Designing a minibinder against HU-alpha

The surface this binder covered on HU-alpha, a histone-like bacterial DNA-binding protein, was a hydrophobic patch spread across helices and strands. It was rich in phenylalanine and bordered by positively charged side chains.

The target sequence was: MTKADIVAKISEKLGLEKGDVQATVETFMEEVKNSLETGDNVYLRGFGSFIVKTRAEKTGRNISKNTTIKIPAHNIPAFKPAKVFVEGVKTNNEATTK

The starting binder, 70 residues long, was: MKISNETAAKIMAAPVYATGLIAAEEYGLSEEQVEEAAKEFMKEYLKNGIDEEGFEKAQDAFYDKMDELS

This is the structural model for those sequences.
């Protein structure tokens, strides 16, 4: 699912112009980025949270060249799903019987 | 009706993909490259299980792919 797919689905469901929806989605992501850059997590009840996670230094591989590279420790934006979200997805994965 | 494991992986990949788009400039990646990493997330999530532990492993694999592409 791409950003464009998400924008199209929201536009269809809410009856909003695609351009306005795209601007809103992009602004939402920008506000999440700005919040995390200032050390503030973003908590969205029932969905999850956006946090800053530190990934440790490691030796990795360039998969296409099969070479070894050193990846320094760095911060990433990470998503932590709410328990209700995880459980909802998990529950809906049971095999269907007729 | 229930959803397939593949559909569940797509749903859970969306917020991780959003984090990748937020980070894309710092990684020097295009949106298309972040989408490639999202495919890696889905692959690893299906492999490791559609639970909290599997999600964390898949998110790590997503960012491993982001590192590889950068």
């Amino acid at each position: 699912m791409t950003k464009a797919d998400i924008v199209a689905k929201i536009s269809e469901k809410l009856g909003l112009e695609k351009g306005d929806v795209q601007a809103t989605v992009e602004t939402f992501m920008e506000e999440v980025k700005n919040s995390l850059e200032t050390g503030d997590n973003v908590y969205l009840r029932g969905f999850g949270s956006f946090i800053v996670k530190t990934r440790a230094e490691k030796t990795g591989r360039n998969i296409s060249k099969n070479t070894t590279i050193k990846i320094p420790a760095h911060n990433i934006p990470a998503f932590k799903p709410a328990k209700v979200f995880v459980e909802g997805v998990k529950t809906n994965n049971e095999a269907t019987t007729k | 009706m229930k959803i397939s494991n593949e559909t569940a992986a797509k749903i859970m990949a969306a917020p991780v993909y959003a984090t990748g788009l937020i980070a894309a400039e710092e990684y020097g990646l295009s949106e298309e490259q972040v989408e490639e990493a999202a495919k890696e997330f889905m692959k690893e999530y299906l492999k490791n299980g559609i639970d909290e532990e599997g999600f964390e492993k898949a998110q790590d694999a997503f960012y491993d792919k982001m590192d590889e592409l950068s």

All structures here were predicted, and every verdict on binding was computed from them rather than measured.

The binder's first helix lay across target M29, F47, F50, F79 and F85. Its second helix reached target T2 and K3, and its third followed the strands carrying target R55, K58 and I76. Each round edited the best binder so far, which we will call the working design.

Round 1 tried D64->W in the third helix, where the aspartate formed salt bridges with target R55 and K58. Once it was introduced, the predicted interaction weakened, and the edit was dropped. The tryptophan could not be placed reliably, so we can only suspect that a bulky ring suited this charged edge poorly.

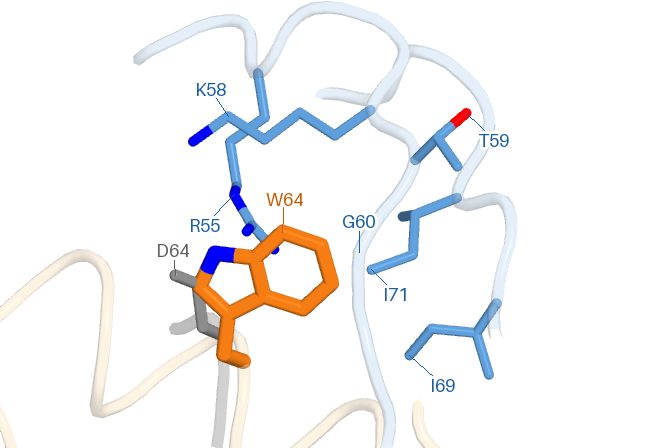
D64->W near target R55, K58 and I71, with the old side chain gray, the new one orange and target residues blue. Here and below, any dashes link polar atoms that lie close in one sampled model; a bond that most other predictions lack is treated as absent in the text.

Round 2 paired K2->H with A18->M. The lysine rested on target T96, while the alanine, in the first helix, grazed target M29. With both included, the binder was predicted to outbind the working design, and both were kept. The histidine met target T97, and the methionine reached target F28, M29, V32 and F50. Filling hydrophobic space may have helped, but neither edit was tested alone.

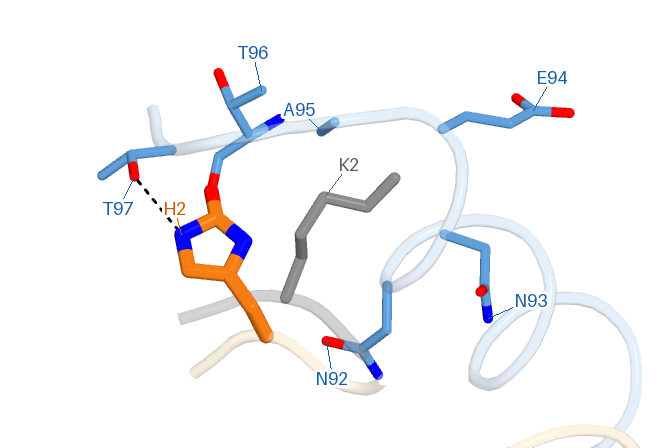
K2->H beside target N93, T96 and T97.

Round 3 made S70->Q at the binder's tail, which brushed target N62. The computed verdict was no change, so serine stayed. Glutamine made the same glancing contact, apparently too marginal to matter.

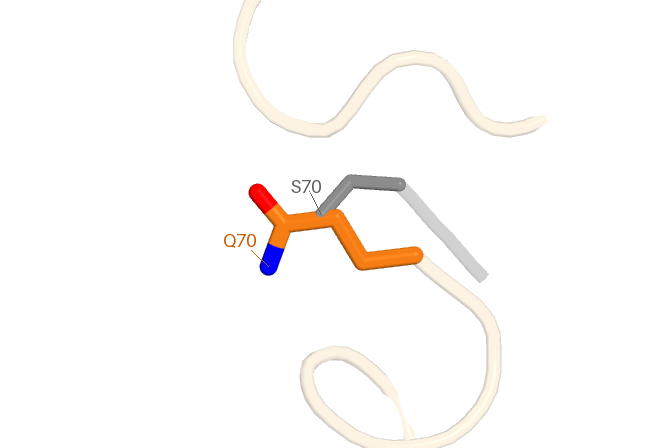
S70->Q, with no target residue near enough to draw.

Round 4 combined Y17->F and I22->Q in the first helix. The tyrosine lay against target T2 and K3, hydrogen bonding to the latter's backbone, and the isoleucine touched target V32, K33 and P77. The pair was a setback for predicted binding and was discarded. Phenylalanine, lacking the hydroxyl, held no lasting contact, while glutamine traded packing for a hydrogen bond to the backbone of target M29. Either loss could explain the result.

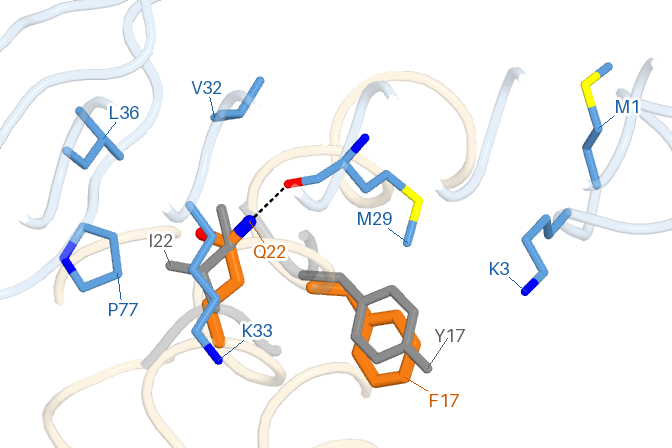
Y17->F and I22->Q among target K3, M29, V32, K33 and P77.

Round 5 tried E26->D, shortening a first-helix residue with no stable hold on the target. The modelled interaction persisted essentially unaltered, and the edit was left behind. Aspartate kept the charge and likewise found no partner.

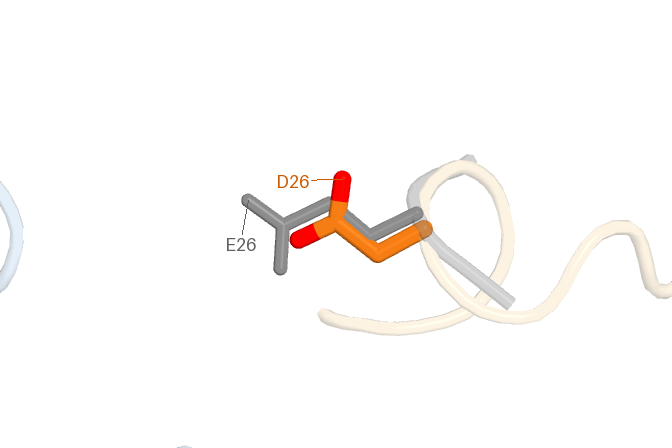
E26->D, with no target residue in drawing range.

Round 6 brought L21->N and E31->R. The leucine packed against target K3 and M29, and the glutamate, in the second helix, formed a salt bridge with that lysine. This binder was expected to underperform the working design and was set aside. Both new residues disengaged, and binder Y17 lost its hydrogen bond. Removing a greasy contact while putting positive charge near a lysine probably loosened this corner.

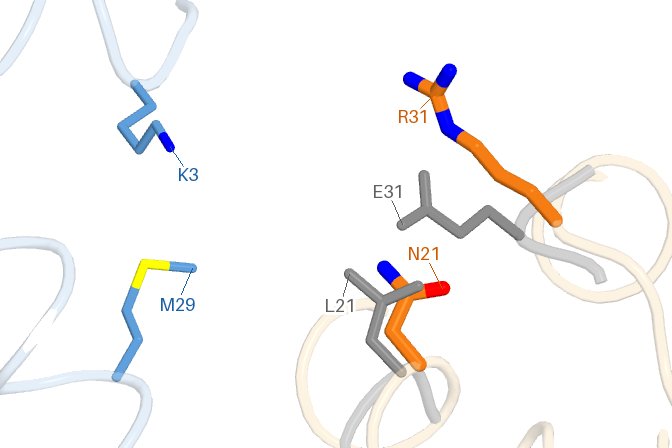
L21->N and E31->R beside target K3 and M29.

Round 7 combined M18->A, I50->F, Q59->M and Y63->W. The methionine occupied the hydrophobic patch, and the isoleucine, in a loop, touched target V89, K90 and N93. In the third helix, the glutamine and tyrosine hydrogen bonded to the backbone of target F79 and P77, respectively. The prediction was a regression, and nothing was kept. Alanine only skimmed target M29, phenylalanine retained target V89 and K90, and the new methionine found no steady partner. Tryptophan lay against target R55, I76 and P77. Both hydrogen bonds were gone, a plausible cost, though the combination obscured the cause.

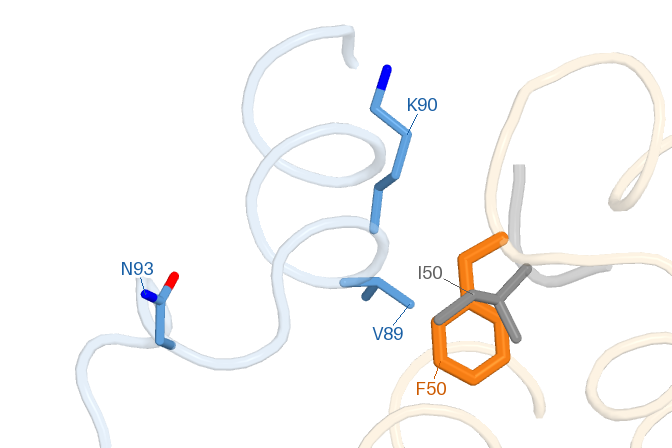
I50->F near target V89, K90 and N93.

Round 8 joined M1->Q, at a residue grazing target N92, with D64->Q, at the aspartate bridging target R55 and K58. Together they were neutral for predicted binding and were not retained. Binder Q1 remained peripheral, while Q64 hydrogen bonded to target K58. A modest polar side chain could apparently replace the acid where tryptophan could not.

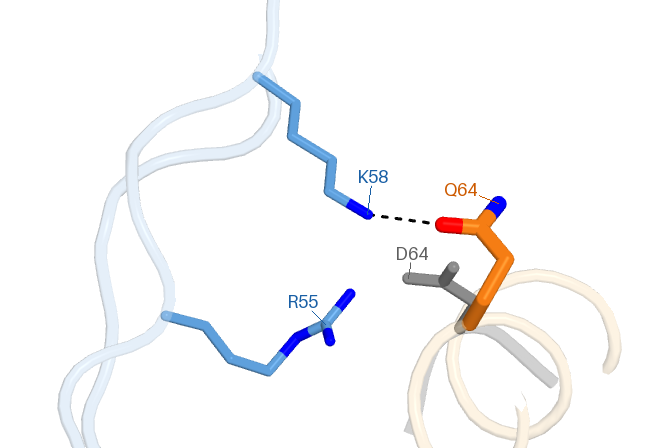
D64->Q beside target R55 and K58.

Round 9 took just M18->A and I50->F, changing the residues on the hydrophobic patch and on target V89, K90 and N93. Once they were introduced, the predicted interaction held about level, and the working design stood. Alanine gave up most of the packing, and phenylalanine touched target K90 and N93. Unless the edits offset each other, binder M18 mattered less than its contacts suggested.

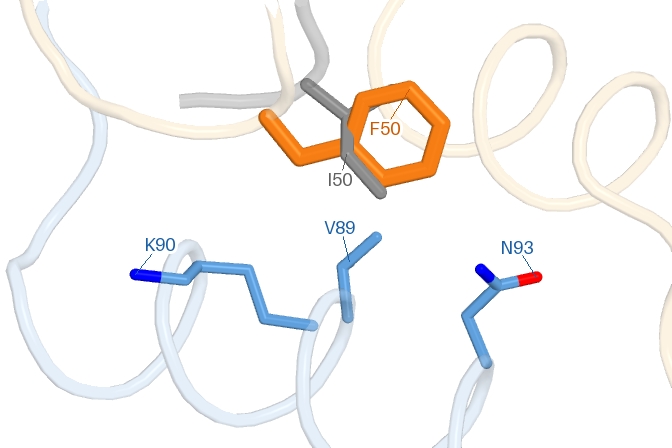
I50->F against target V89, K90 and N93.

Round 10 paired A14->M with D60->K. The alanine scarcely reached target M1 and I6, while the aspartate formed a salt bridge with target K53 and a backbone hydrogen bond to target R55. The binder was predicted to track the working design closely, so neither edit stayed. Methionine settled against target M1 and I6, but lysine faced the like charge of target R55. A gain and a penalty may have cancelled.

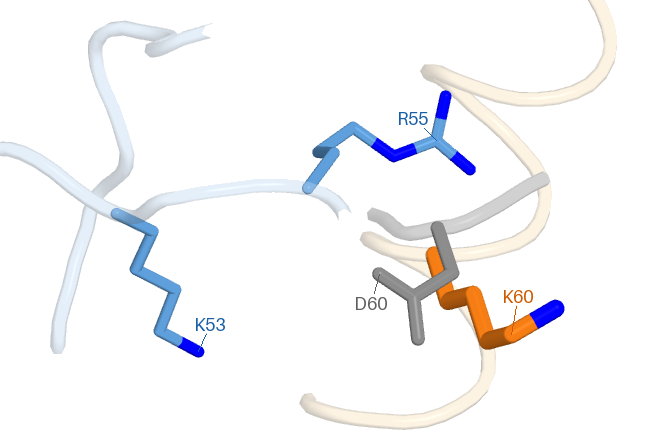
D60->K near target K53 and R55.

Round 11 combined H2->E, Y17->F, M18->A and D67->E. On the target, the histidine touched T97, the tyrosine T2 and K3, the methionine the hydrophobic patch, and the aspartate R55 and I71. The computed result was a step backward, and all were dropped. Binder E67 added a salt bridge to target K58 and a hydrogen bond to target H74, but the other positions largely let go. Losing the tyrosine hydroxyl was again a suspect.

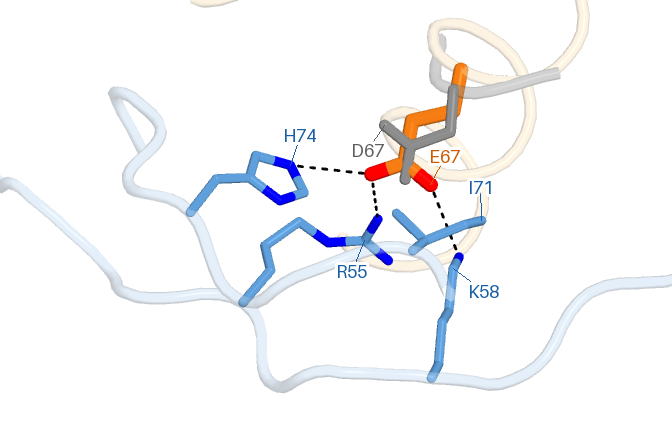
D67->E among target R55, K58, I71 and H74.

Round 12 made E68->Q in the third helix, where the glutamate leaned on target I63. It was a neutral change for modelled binding and was not adopted. Glutamine kept that contact, which presumably needed no charge.

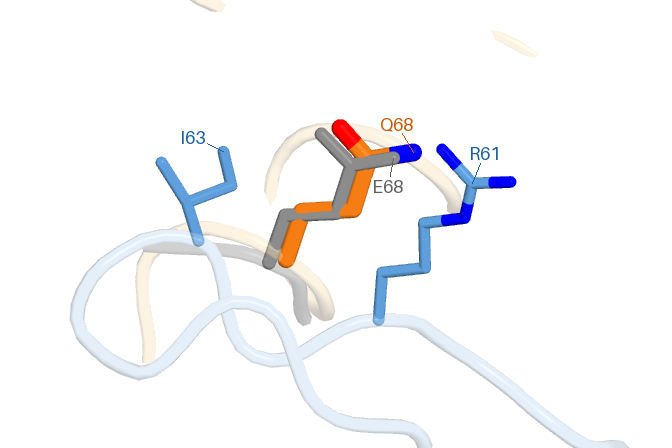
E68->Q beside target R61 and I63.

Round 13 tried L46->I, at a second-helix position without persistent target contact. With it in place, the predicted interaction strengthened, and it joined the working design. Isoleucine also stayed off the target, so its own contacts offered no explanation. Elsewhere, binder I3 gained packing on target V89 and a backbone hydrogen bond with target N92, while some other contacts lapsed, perhaps reflecting repacking within the binder.

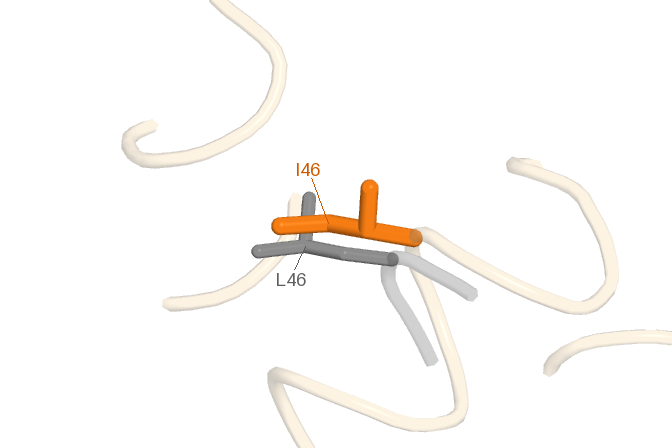
L46->I, with no target residue close enough to show.

Round 14 paired E26->D with Y63->W. The glutamate now sat near the like charge of target E37, and the tyrosine touched target R55 and I76 while bonding to the backbone of target P77. With both included, the binder was expected to roughly match the working design, and neither was kept. Aspartate took over binder E25's salt bridge to target K33, and tryptophan preserved the packing without the hydrogen bond. Together with round 9, this pointed toward Q59->M as the liability in round 7, without isolating it.

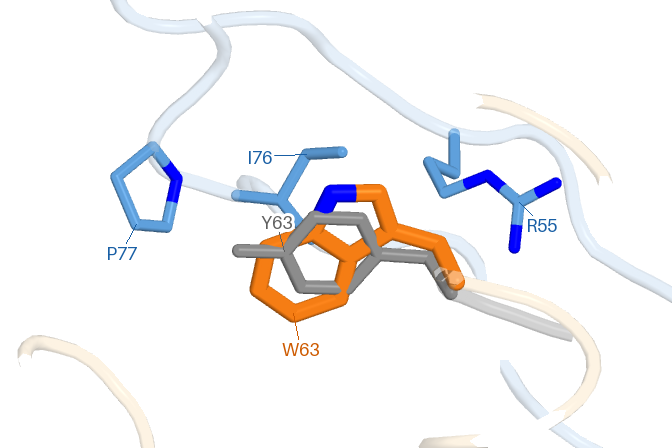
Y63->W against target R55, I76 and P77.

Round 15 brought M18->W and Y45->V. The methionine contacted target F28, M29 and F50, and the tyrosine, in the second helix, brushed target V89. The prediction was a large regression, and the pair was rejected. Tryptophan held only target M29, valine made no stable contact, and binder Y17 lost its hydrogen bond. The ring may have been too large for the site, or removing the tyrosine may have unsettled the binder's fold.

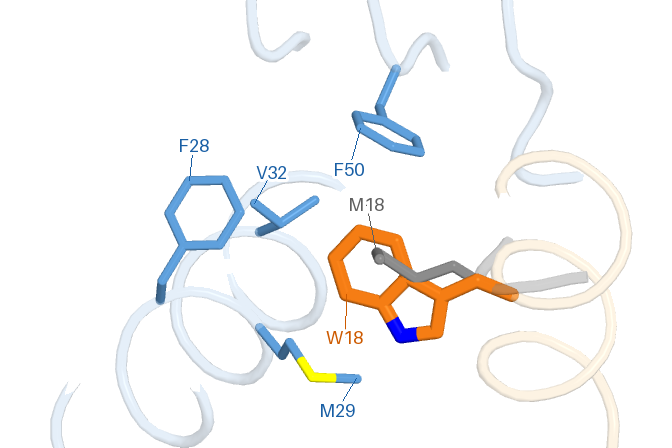
M18->W among target F28, M29, V32 and F50.

Round 16 made A38->T and M42->E, at second-helix positions with no consistent target contact. Introduced together, they improved predicted binding and were carried forward. Neither new residue engaged the target, although binder M12 gained contact with target V86. The contacts left this gain largely unexplained.

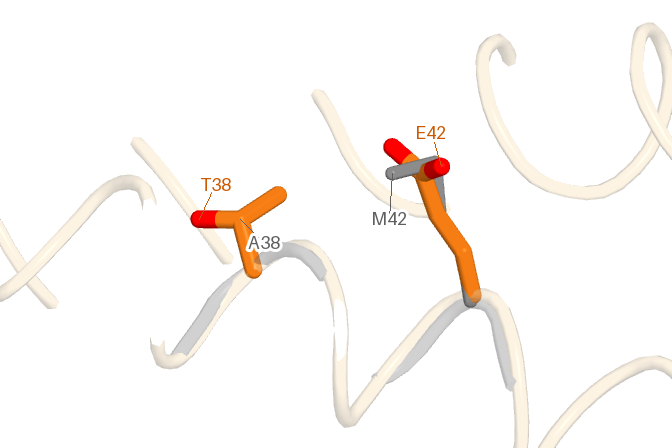
A38->T and M42->E, with no target residue near enough to appear.

Round 17 combined A14->M, E52->M, D67->E and S70->Q. The alanine grazed target M1, the glutamate grazed target V86, the aspartate engaged target R55, K58 and I71, and the serine had no regular partner. Once these were introduced, the modelled interaction strengthened, and all were kept. Binder M14 packed against target M1 and I6, and binder M52 against target P81, K83 and V86. Binder E67 retained the salt bridges and hydrogen bonded to target H74, while binder Q70 stayed free. Longer side chains plausibly widened the interface, though no single edit could claim the credit.

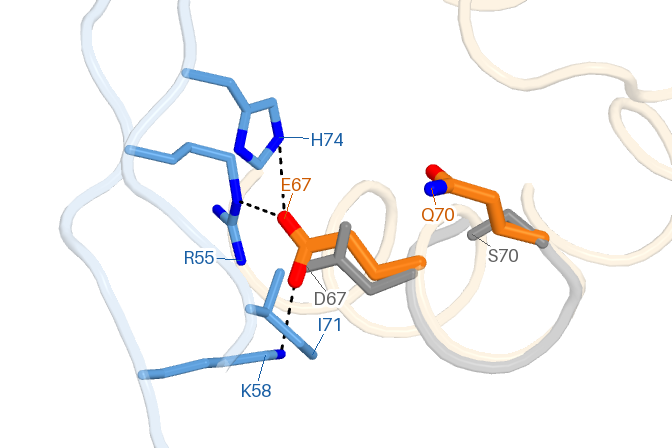
D67->E and S70->Q, shown with target R55, K58, I71 and H74.

Round 18 paired I11->S with F55->L. The isoleucine rested on target F85, and the phenylalanine on target F79 and P81. Carrying both, the binder was predicted to fall far short of the working design, and they were discarded. Serine only skimmed target F85 and V89, leucine kept just target P81, and the binder's N-terminal loop lost hydrogen bonds. Smaller side chains probably left the aromatic patch poorly covered.

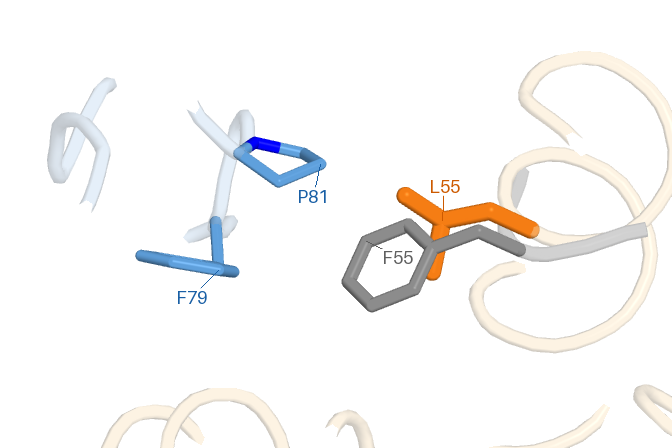
F55->L beside target F79 and P81.

Round 19 tried N5->L and Y17->I, whose original residues hydrogen bonded to target N93 and the backbone of target K3, respectively. The computed verdict was a regression, so the working design stood. Leucine touched target N93 and isoleucine target T2, but neither side chain could hydrogen bond, which likely contributed.

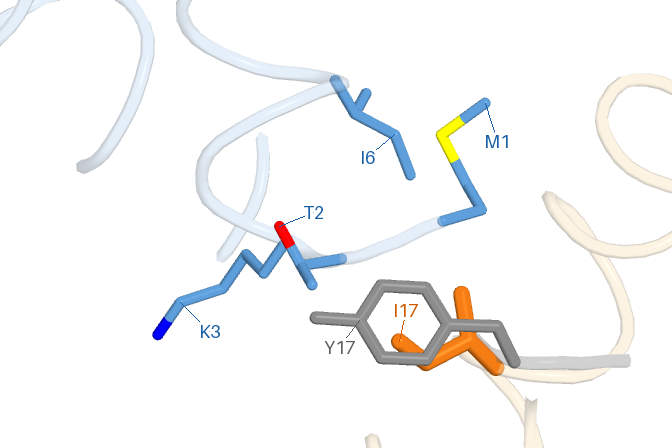
Y17->I near target M1, T2, K3 and I6.

The best design was therefore the one from round 17, carrying K2->H, A14->M, A18->M, A38->T, M42->E, L46->I, E52->M, D67->E and S70->Q. It was predicted to bind far better than the start, with a confidently modelled interface.

Its sequence was: MHISNETAAKIMAMPVYMTGLIAAEEYGLSEEQVEEATKEFEKEYIKNGIDMEGFEKAQDAFYDKMEELQ

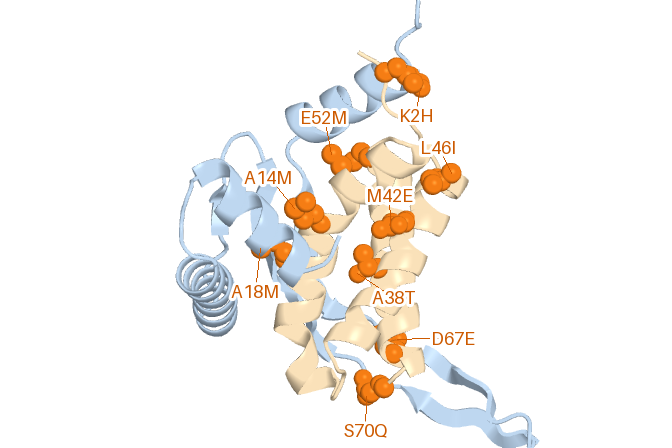
The final complex, with the target pale blue, the binder pale orange and side chains that differ from the start as orange spheres.

So what did this target want? The predictions favored a hydrophobic center, with binder I11, M12, P15 and F55 covering the target's phenylalanines and binder L21 and I22 beside target M29. Methionines at binder positions 14, 18 and 52 extended that packing. Around it, they favored hydrogen bonds to the target's backbone, particularly from binder Y17 and probably Q59, an aromatic ring at binder position 63, and acidic or modest polar residues facing target K3, R55 and K58. Second-helix positions away from the interface also mattered.

The predictions disfavored tryptophan at binder position 64. They also disfavored combinations that shrank the central hydrophobic residues at 11 and 55, made 21 or 22 polar, put tryptophan at 18 or replaced the tyrosine at 17, although those warnings all rested on edits made together.